# Designing a minibinder against a MerR family regulator

The target is a MerR family transcriptional regulator from Alphaproteobacteria, possibly a single domain of the protein. The site is a largely helical surface with both hydrophobic and charged side chains.

Target sequence: MSARDISIGEAARQSGVKVPTIRFYEQIGLLPEPPRSKGNRRQYDERDLSRLAFIRHARELGFEVADIRELLTLTERPQSSCHEADSIAVRHLRETEERIAKLQSLRRELKRMVEECGHGKVCECRVIQVLADHNRCQGDAH

Starting binder, 65 residues: GPSLEEIKKELERLLAKNDLSEKERELAKAFIEYIENIDDFDEEEEELAIELYDEFIKKAKKRAR

Modelled complex:
């Protein structure tokens, strides 16, 4: 293990997590509280930095806090099966695929609205008209 | 979902009514301090804080029921 000589300010700089956020994660139990120096200053090591980076990356990928807590627990048990981590990732992938499908459906609808206006047959405010009058969701098939 | 300001107001209300256990009071104060001292909102940090607040509230309601 590396020496525990990294300050909270340095941990923030290296991890990209702000100082108040690091303290908050410790206070709410998302991270363990580090030991303190003789001057009562928090002392971090490379494992702490890895945990901070892990949390940040998991959030960027859209994992929820409950899953982040479980994944962090698994990283502290290197001999445990990765099946639990796989299960979390598979569920998150499926949820992501569902969101993609919804966005693709929206994209098709917007393309149709823009194409309709681009032909110059309907007033060029059709997009605004549909958005302003939501009770015409199917649009004008004419 | 609630804004960070709405979360702060609700936590202040709960602290004033003395509805929280000792540990819950410490956590509520930690939330308030965090919200008051964050200079720059990172969208992911804000969303995580909101999720952590929801988790806290659910646990507090379960205990008090």
């Amino acid at each position: 293990m590396s020496a525990r000589d990294i300050s909270i300010g340095e941990a923030a700089r290296q991890s990209g997590v702000k100082v108040p956020t690091i303290r908050f994660y410790e206070q709410i139990g998302l991270l363990p509280e580090p030991p303190r120096s003789k001057g009562n200053r928090r002392q971090y090591d490379e494992r702490d930095l890895s945990r901070l980076a892990f949390i940040r990356h998991a959030r960027e990928l859209g994992f929820e806090v409950a899953d982040i807590r479980e994944l962090l627990t698994l990283t502290e048990r290197p001999q445990s099966s990765c099946h639990e981590a796989d299960s979390i990732a598979v569920r998150h992938l499926r949820e992501t695929e569902e969101r993609i499908a919804k966005l693709q459906s929206l994209r098709r609808e917007l393309k149709r609205m823009v194409e309709e206006c681009g032909h110059g047959k309907v007033c060029e405010c059709r997009v605004i008209q549909v958005l302003a009058d939501h009770n015409r969701c199917q649009g004008d098939a004419h | 979902g609630p804004s960070l300001e709405e979360i702060k107001k609700e936590l202040e209300r709960l602290l004033a009514k003395n509805d929280l256990s000792e540990k819950e009071r410490e956590l509520a104060k930690a939330f308030i301090e965090y919200i008051e001292n964050i200079d720059d909102f990172d969208e992911e940090e804000e969303e995580l804080a909101i999720e952590l607040y929801d988790e806290f509230i659910k646990k507090a309601k379960k205990r008090a029921r």

The site includes target P20, F24, Y25, I28 and V65, along with the positively charged K18, R23, R59 and R69. The binder meets it mainly through its second and third helices and the loop between them.

All structures and outcomes here are computed predictions, untested by experiment. Each variant carries replacements in the binder and is compared with the reference, the best design so far.

## F to Q at position 41, E to H at position 51

Q: Binder F41, in the loop, grazes target K18. Binder E51, in helix 3, forms a salt bridge with target R59, rests against target V65 and hydrogen-bonds to its backbone. Good or bad for binding: Q41 with H51?

A: Very bad, the model predicts, so the reference stays. No reliable complex emerges. Histidine may be unable to reproduce glutamate's contacts, though Q41 could contribute.

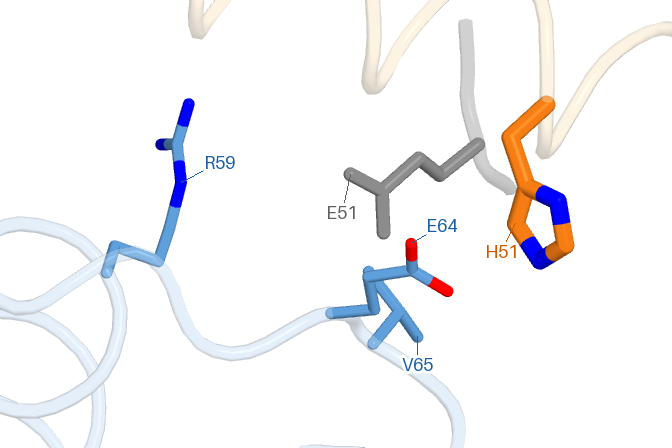
E to H at position 51 near target R59, E64 and V65, with the old side chain gray, the new one orange and target residues blue. In every panel, a dashed line is a polar contact in that particular model; the discussion ignores those that don't recur across predictions.

## F to I at position 31, E to I at position 55

Q: Binder F31, in helix 2, lies against target F24, and binder E55, in helix 3, pairs with target R69. Should two isoleucines go into the affinity-maturation round?

A: Optional; predicted binding is about the same, and the reference stays. I31 still meets target F24, while I55 has no lasting contact. Binder A30 and L48 also reach target F24, perhaps offsetting the lost salt bridge.

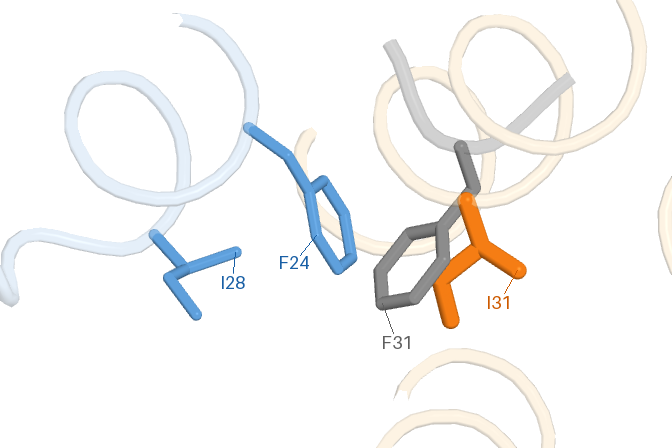
F to I at position 31 near target F24 and I28.

## E to L at position 51, E to N at position 55

Q: These binder glutamates pair with target R59 and R69, respectively. Identify the impact of L51 with N55 on binding strength.

A: Predicted strength falls sharply, and the pair is dropped. The binder finds no dependable placement. Losing the salt bridge at 55 was tolerable before, so suspicion falls on leucine, whose side chain cannot hydrogen-bond to target V65.

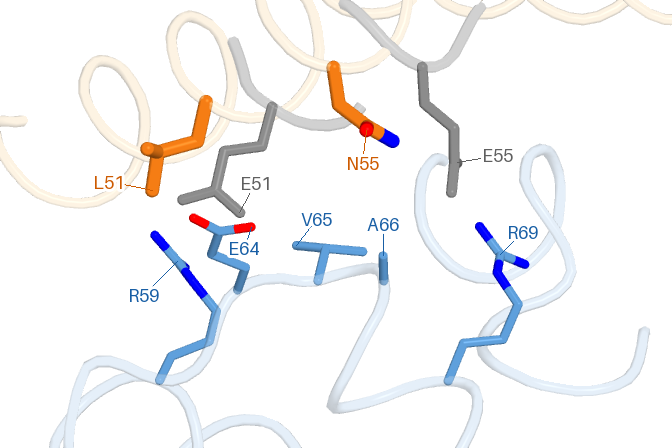
E to L at position 51 and E to N at position 55 near target R59, V65 and R69.

## E to R at position 33, L to E at position 52

Q: Binder E33, in helix 2, brushes target Q27. Binder L52, in helix 3, nestles against target F24, I28 and V65. Good or bad for binding: R33 with E52?

A: Very bad in the prediction, and neither is kept. Docking becomes uncertain, probably because burying a charge in that hydrophobic patch is costly.

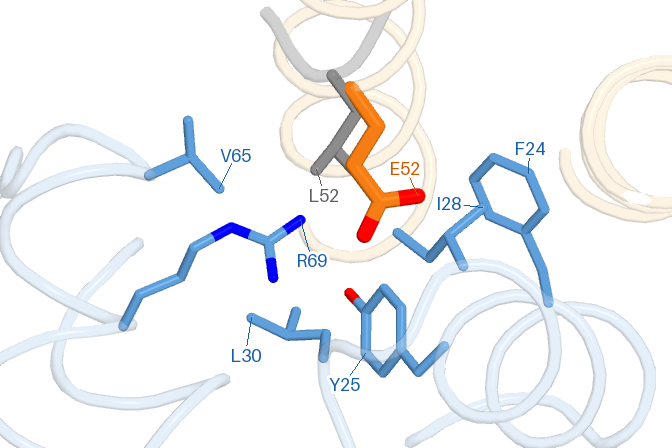
L to E at position 52, overlaid on the reference pose, near target F24, I28 and V65.

## A to Y at position 49, E to F at position 55

Q: Binder A49, in helix 3, only skims target F24, while binder E55 pairs with target R69. Should Y49 and F55 go into affinity maturation?

A: No; they are predicted to undermine binding severely. The model cannot settle on a complex. A large ring replacing alanine may crowd the interface, but F55 could also be responsible.

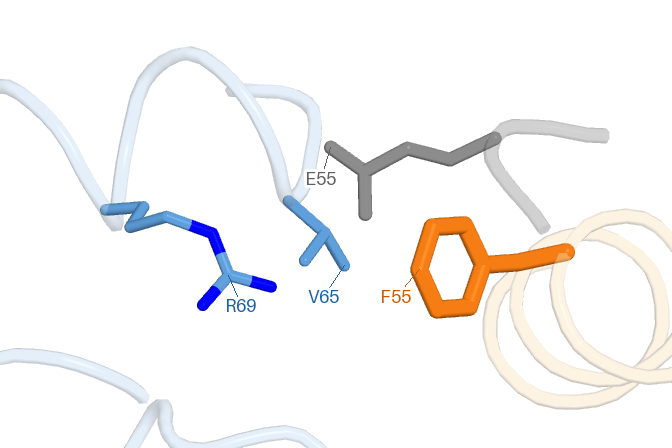
E to F at position 55 near target V65 and R69.

## L to Q at position 27, D to M at position 40

Q: Binder L27, in helix 2, leans on target I28, and binder loop residue D40 makes a backbone hydrogen bond with target K18. Identify the impact of Q27 with M40.

A: Computed binding strength drops steeply, so the reference stands. No trustworthy pose remains. Reduced hydrophobic contact or an altered loop shape could explain it.

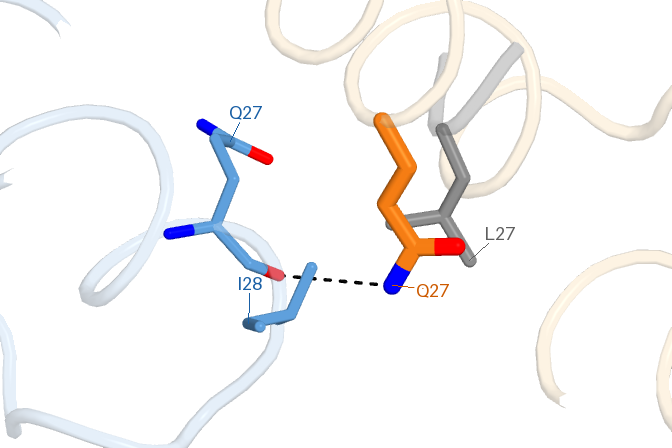
L to Q at position 27 near target Q27 and I28.

## E to N at position 33, N to E at position 37

Q: In binder helix 2, E33 and N37 lightly touch target Q27 and P20, respectively. Good or bad for binding: N33 with E37?

A: Good, by prediction, and this variant becomes the reference. N33 makes no steady contact, while E37 lies against target P20 and forms a salt bridge with target R23. The longer, charged side chain plausibly drives the gain, although it is not tested alone.

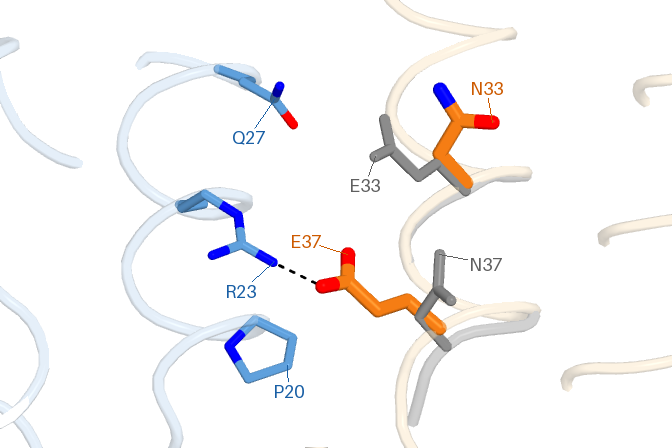
N to E at position 37 and E to N at position 33 near target P20, R23 and Q27.

## D to N at position 42, E to Q at position 44

Q: In the new reference, binder loop residue D42 pairs with target R56, and binder E44, in helix 3, rests against target R59 and E60. Should N42 and Q44 go into affinity maturation?

A: No; predicted binding weakens. N42 merely grazes target K18, while Q44 stays against target R59 and hydrogen-bonds to the target R56 backbone. Neutral amides probably suit this positive surface less than acids do.

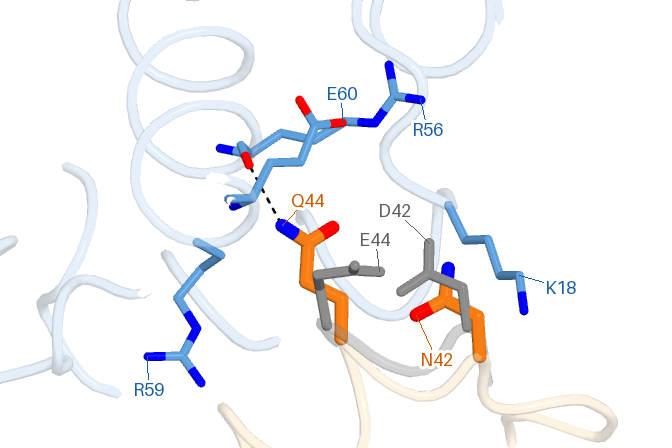
E to Q at position 44 and D to N at position 42 near target K18, R56, R59 and E60.

## Y to F at position 34, E to D at position 45

Q: Binder Y34, in helix 2, covers target P20, T21 and F24 and hydrogen-bonds to T21. Binder E45, in helix 3, pairs with target K18 and touches T21. Identify the impact of F34 with D45.

A: Predicted strength decreases, and the reference stays. F34 keeps the ring contacts without the hydrogen bond, and D45 holds only target K18. Binder E47 and E55 lose their salt bridges and L48 leaves target V65, suggesting that a shift of helix 3 contributes.

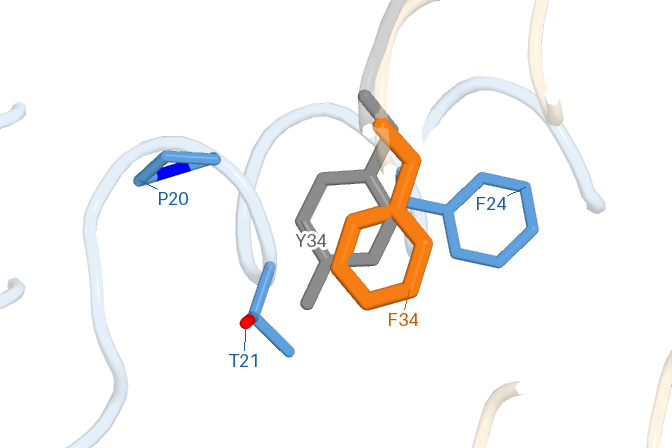
Y to F at position 34 near target P20, T21 and F24.

## F to T at position 31, Y to F at position 34

Q: Binder F31 now contacts target F24 and I28, and binder Y34 hydrogen-bonds to target T21. Good or bad for binding: T31 with F34?

A: Bad, according to the model, so neither is kept. T31 scarcely reaches target F24, F34 lacks the hydrogen bond, and the same helix 3 contacts disappear. Small, polar threonine probably covers the patch poorly, though the two effects cannot be separated.

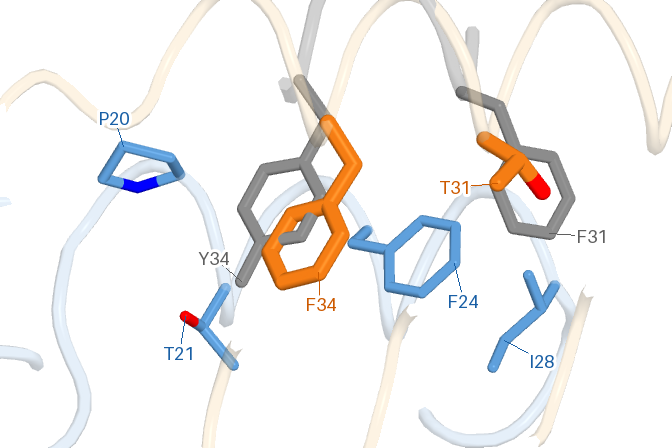
Y to F at position 34 and F to T at position 31 near target P20, T21, F24 and I28.

## E to A at position 37, E to I at position 55

Q: Binder E37 touches target P20 and pairs with target R23, while binder E55 pairs with target R69. Should A37 and I55 go into affinity maturation?

A: No; predicted binding is far weaker, with no convincing pose. I55 was tolerated in an earlier design, which points toward position 37 or the combined loss of both salt bridges.

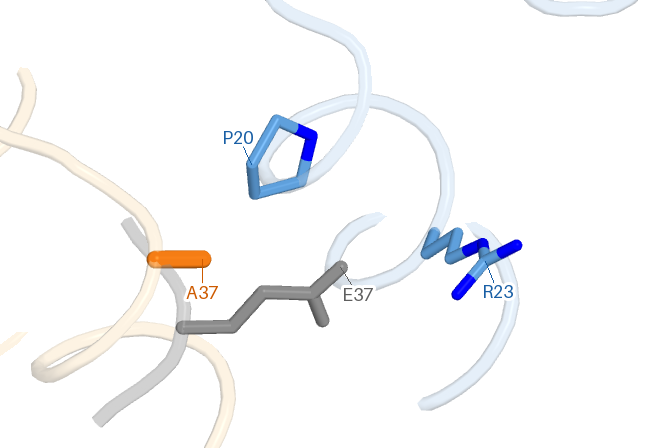
E to A at position 37 near target P20 and R23.

## E to Y at position 47, E to Q at position 51

Q: Both of these helix 3 glutamates pair with target R59, and binder E51 also hydrogen-bonds to the target V65 backbone. Identify the impact of Y47 with Q51.

A: Predicted strength is essentially unaffected, and the reference stays. Y47 has no stable contact, but Q51 lies against target E64 and V65 and keeps the backbone hydrogen bond. That bond and a glutamate-like shape may matter more here than charge.

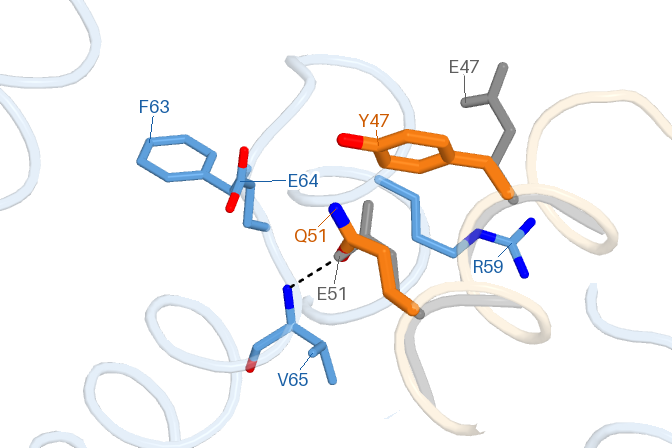
E to Q at position 51 and E to Y at position 47 near target R59, E64 and V65.

## D to K at position 19, F to P at position 41

Q: Both sit in binder loops: D19 has no regular target contact, and F41 brushes target K18. Good or bad for binding: K19 with P41?

A: Bad, the model predicts, and both are discarded. Neither new residue holds a target contact, while binder E47 loses target R59 and L48 loses target V65. The cause is unclear, though proline may reshape the loop leading into helix 3.

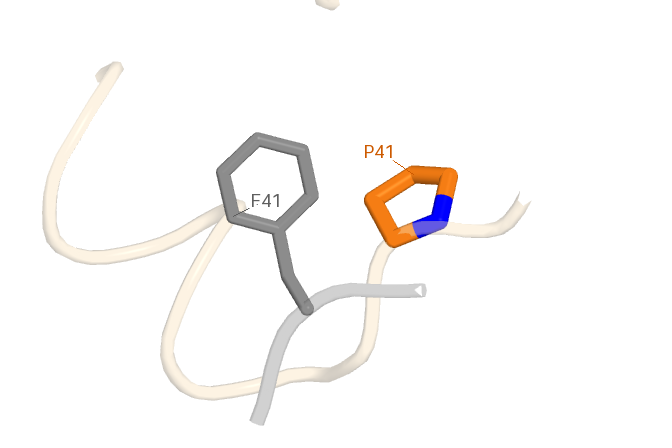
F to P at position 41, with no target residue close enough to draw.

## A to R at position 30, Y to L at position 34

Q: Binder A30, in helix 2, sits against target Q27, and binder Y34 spans target P20, T21 and F24. Should R30 and L34 go into affinity maturation?

A: No; they are expected to damage binding badly. The binder has no credible placement. Arginine may be too large for alanine's space, and leucine lacks tyrosine's broad ring.

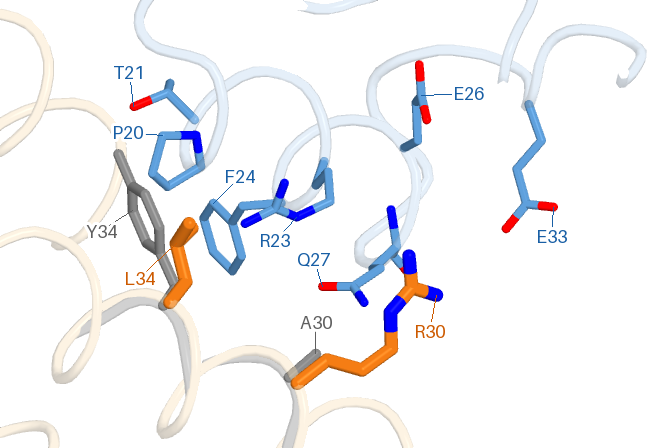
Y to L at position 34 and A to R at position 30, overlaid on the reference pose, near target P20, T21, F24 and Q27.

## E to R at position 47, L to V at position 52

Q: Binder E47 pairs with target R59, and binder L52 contacts target F24, I28 and V65. Identify the impact of R47 with V52.

A: Predicted strength increases, making this variant the reference. V52 keeps target F24 and I28 but not V65. R47 sits near target R59, a like charge, which does not itself explain a gain. However, binder E44 now pairs with target R59 and binder L48 trades target V65 for F24, so helix 3 may seat better overall.

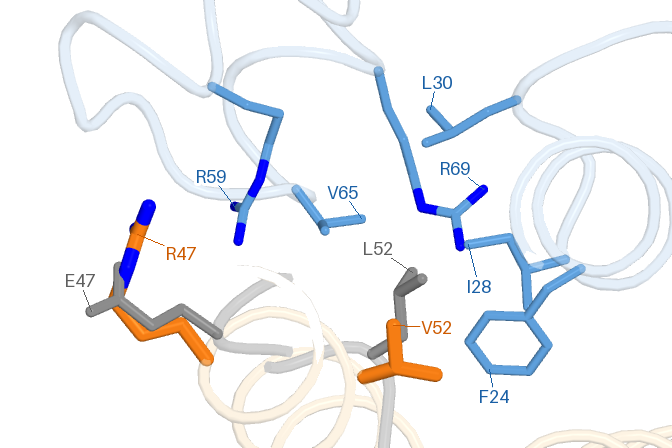
L to V at position 52 and E to R at position 47 near target F24, I28, R59 and V65.

## D to S at position 42, E to F at position 51

Q: Binder D42 now pairs with target K18. Binder E51 pairs with target R59, lies against target E64 and hydrogen-bonds to the target V65 backbone. Good or bad for binding: S42 with F51?

A: Very bad in the model, so the reference stays. No reliable pose is found. Serine gives up a salt bridge, and phenylalanine puts a bulky ring where a hydrogen bond seems needed.

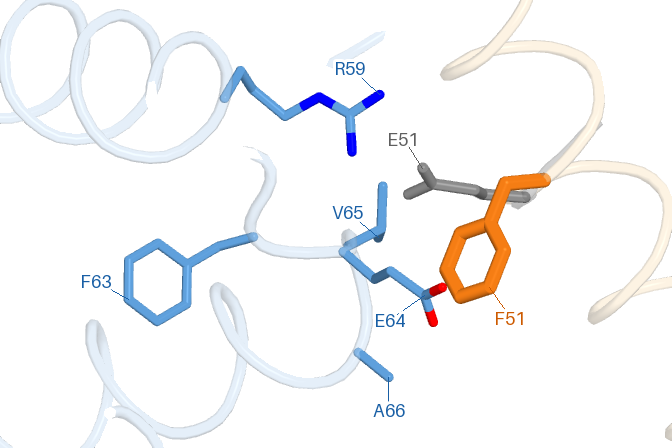
E to F at position 51, overlaid on the reference pose, near target R59, E64 and V65.

## Y to F at position 34, E to D at position 45, on the current reference

Q: Binder Y34 still covers target P20, T21 and F24 and hydrogen-bonds to T21, while binder E45 lies along target K18 and pairs with it. Should F34 and D45 go into affinity maturation now?

A: Optional; predicted binding hardly changes, and the reference stays. F34 again loses the hydrogen bond, and D45 keeps the salt bridge. This time no contacts are lost elsewhere, so the earlier penalty may reflect how helix 3 sat in that design.

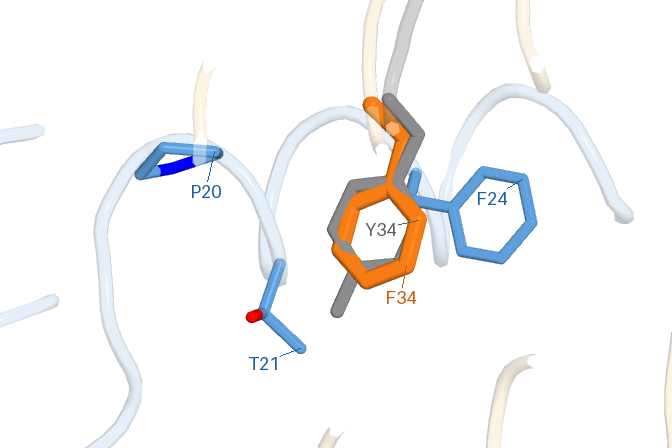
Y to F at position 34 near target P20, T21 and F24.

## L to K at position 27, A to P at position 30

Q: Binder L27 now only skims target Q27 and I28, and binder A30 rests on target Q27. Identify the impact of K27 with P30.

A: Predicted strength falls greatly, and the pair is dropped. K27 has no steady contact, while P30 touches target F24 and Q27. These contacts do not explain the drop; proline may strain helix 2, since it cannot donate a backbone hydrogen bond.

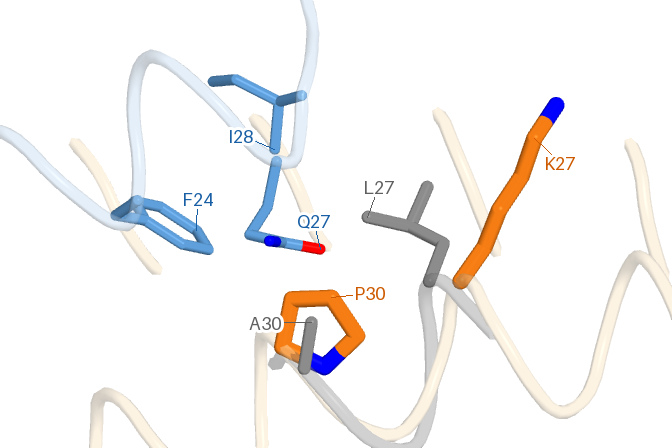
A to P at position 30 and L to K at position 27 near target F24, Q27 and I28.

## E to N at position 45, E to R at position 51

Q: Binder E45 pairs with target K18, and binder E51 engages target R59, E64 and V65. Good or bad for binding: N45 with R51?

A: Very bad, by prediction, and the reference stays. The complex is no longer modelled with confidence. Both salt bridges are forfeited, and the long R51 may fit poorly and repel target R59.

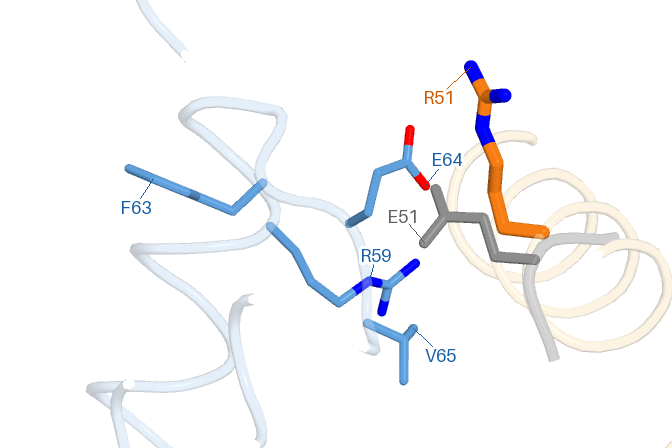
E to R at position 51 near target R59, E64 and V65.

## The resulting design

The best design carries E to N at position 33, N to E at position 37, E to R at position 47 and L to V at position 52. Its interface is modelled confidently, and its predicted binding is far better than the starting binder's.

Final sequence: GPSLEEIKKELERLLAKNDLSEKERELAKAFINYIEEIDDFDEEEERLAIEVYDEFIKKAKKRAR

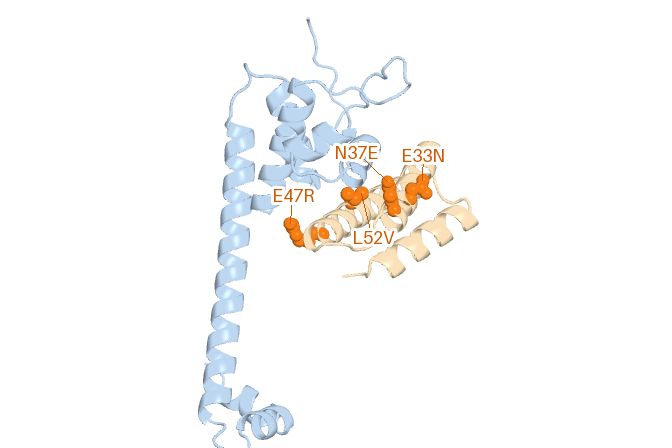
The final complex, with the target pale blue, the binder pale orange and side chains that differ from the start as orange spheres.

## What this target wants

Because the replacements come in pairs, preferences at single positions are inferences. The predictions favor a hydrophobic center: binder F31, L48 and V52 around target F24, Y25 and I28, with an aromatic ring at binder position 34 over target P20, T21 and F24. That ring's hydroxyl appears dispensable in some settings.

Around this center, they favor binder acids facing the target's positive charges: E37 for R23, D42 and E45 for K18, E44 and E51 for R59, and E55 for R69. Binder position 51 appears to need glutamate or glutamine, which both hydrogen-bond to the target V65 backbone. Position 47 needs no acid, and position 55 can sometimes do without one.

The predictions disfavor variants with a charge at binder position 52, polar side chains at 27 or 31, bulk at 30 or 49, proline at 30 or 41, leucine at 34, or histidine, leucine, phenylalanine or arginine at 51. They also disfavor those that remove the acids facing target K18 and R23.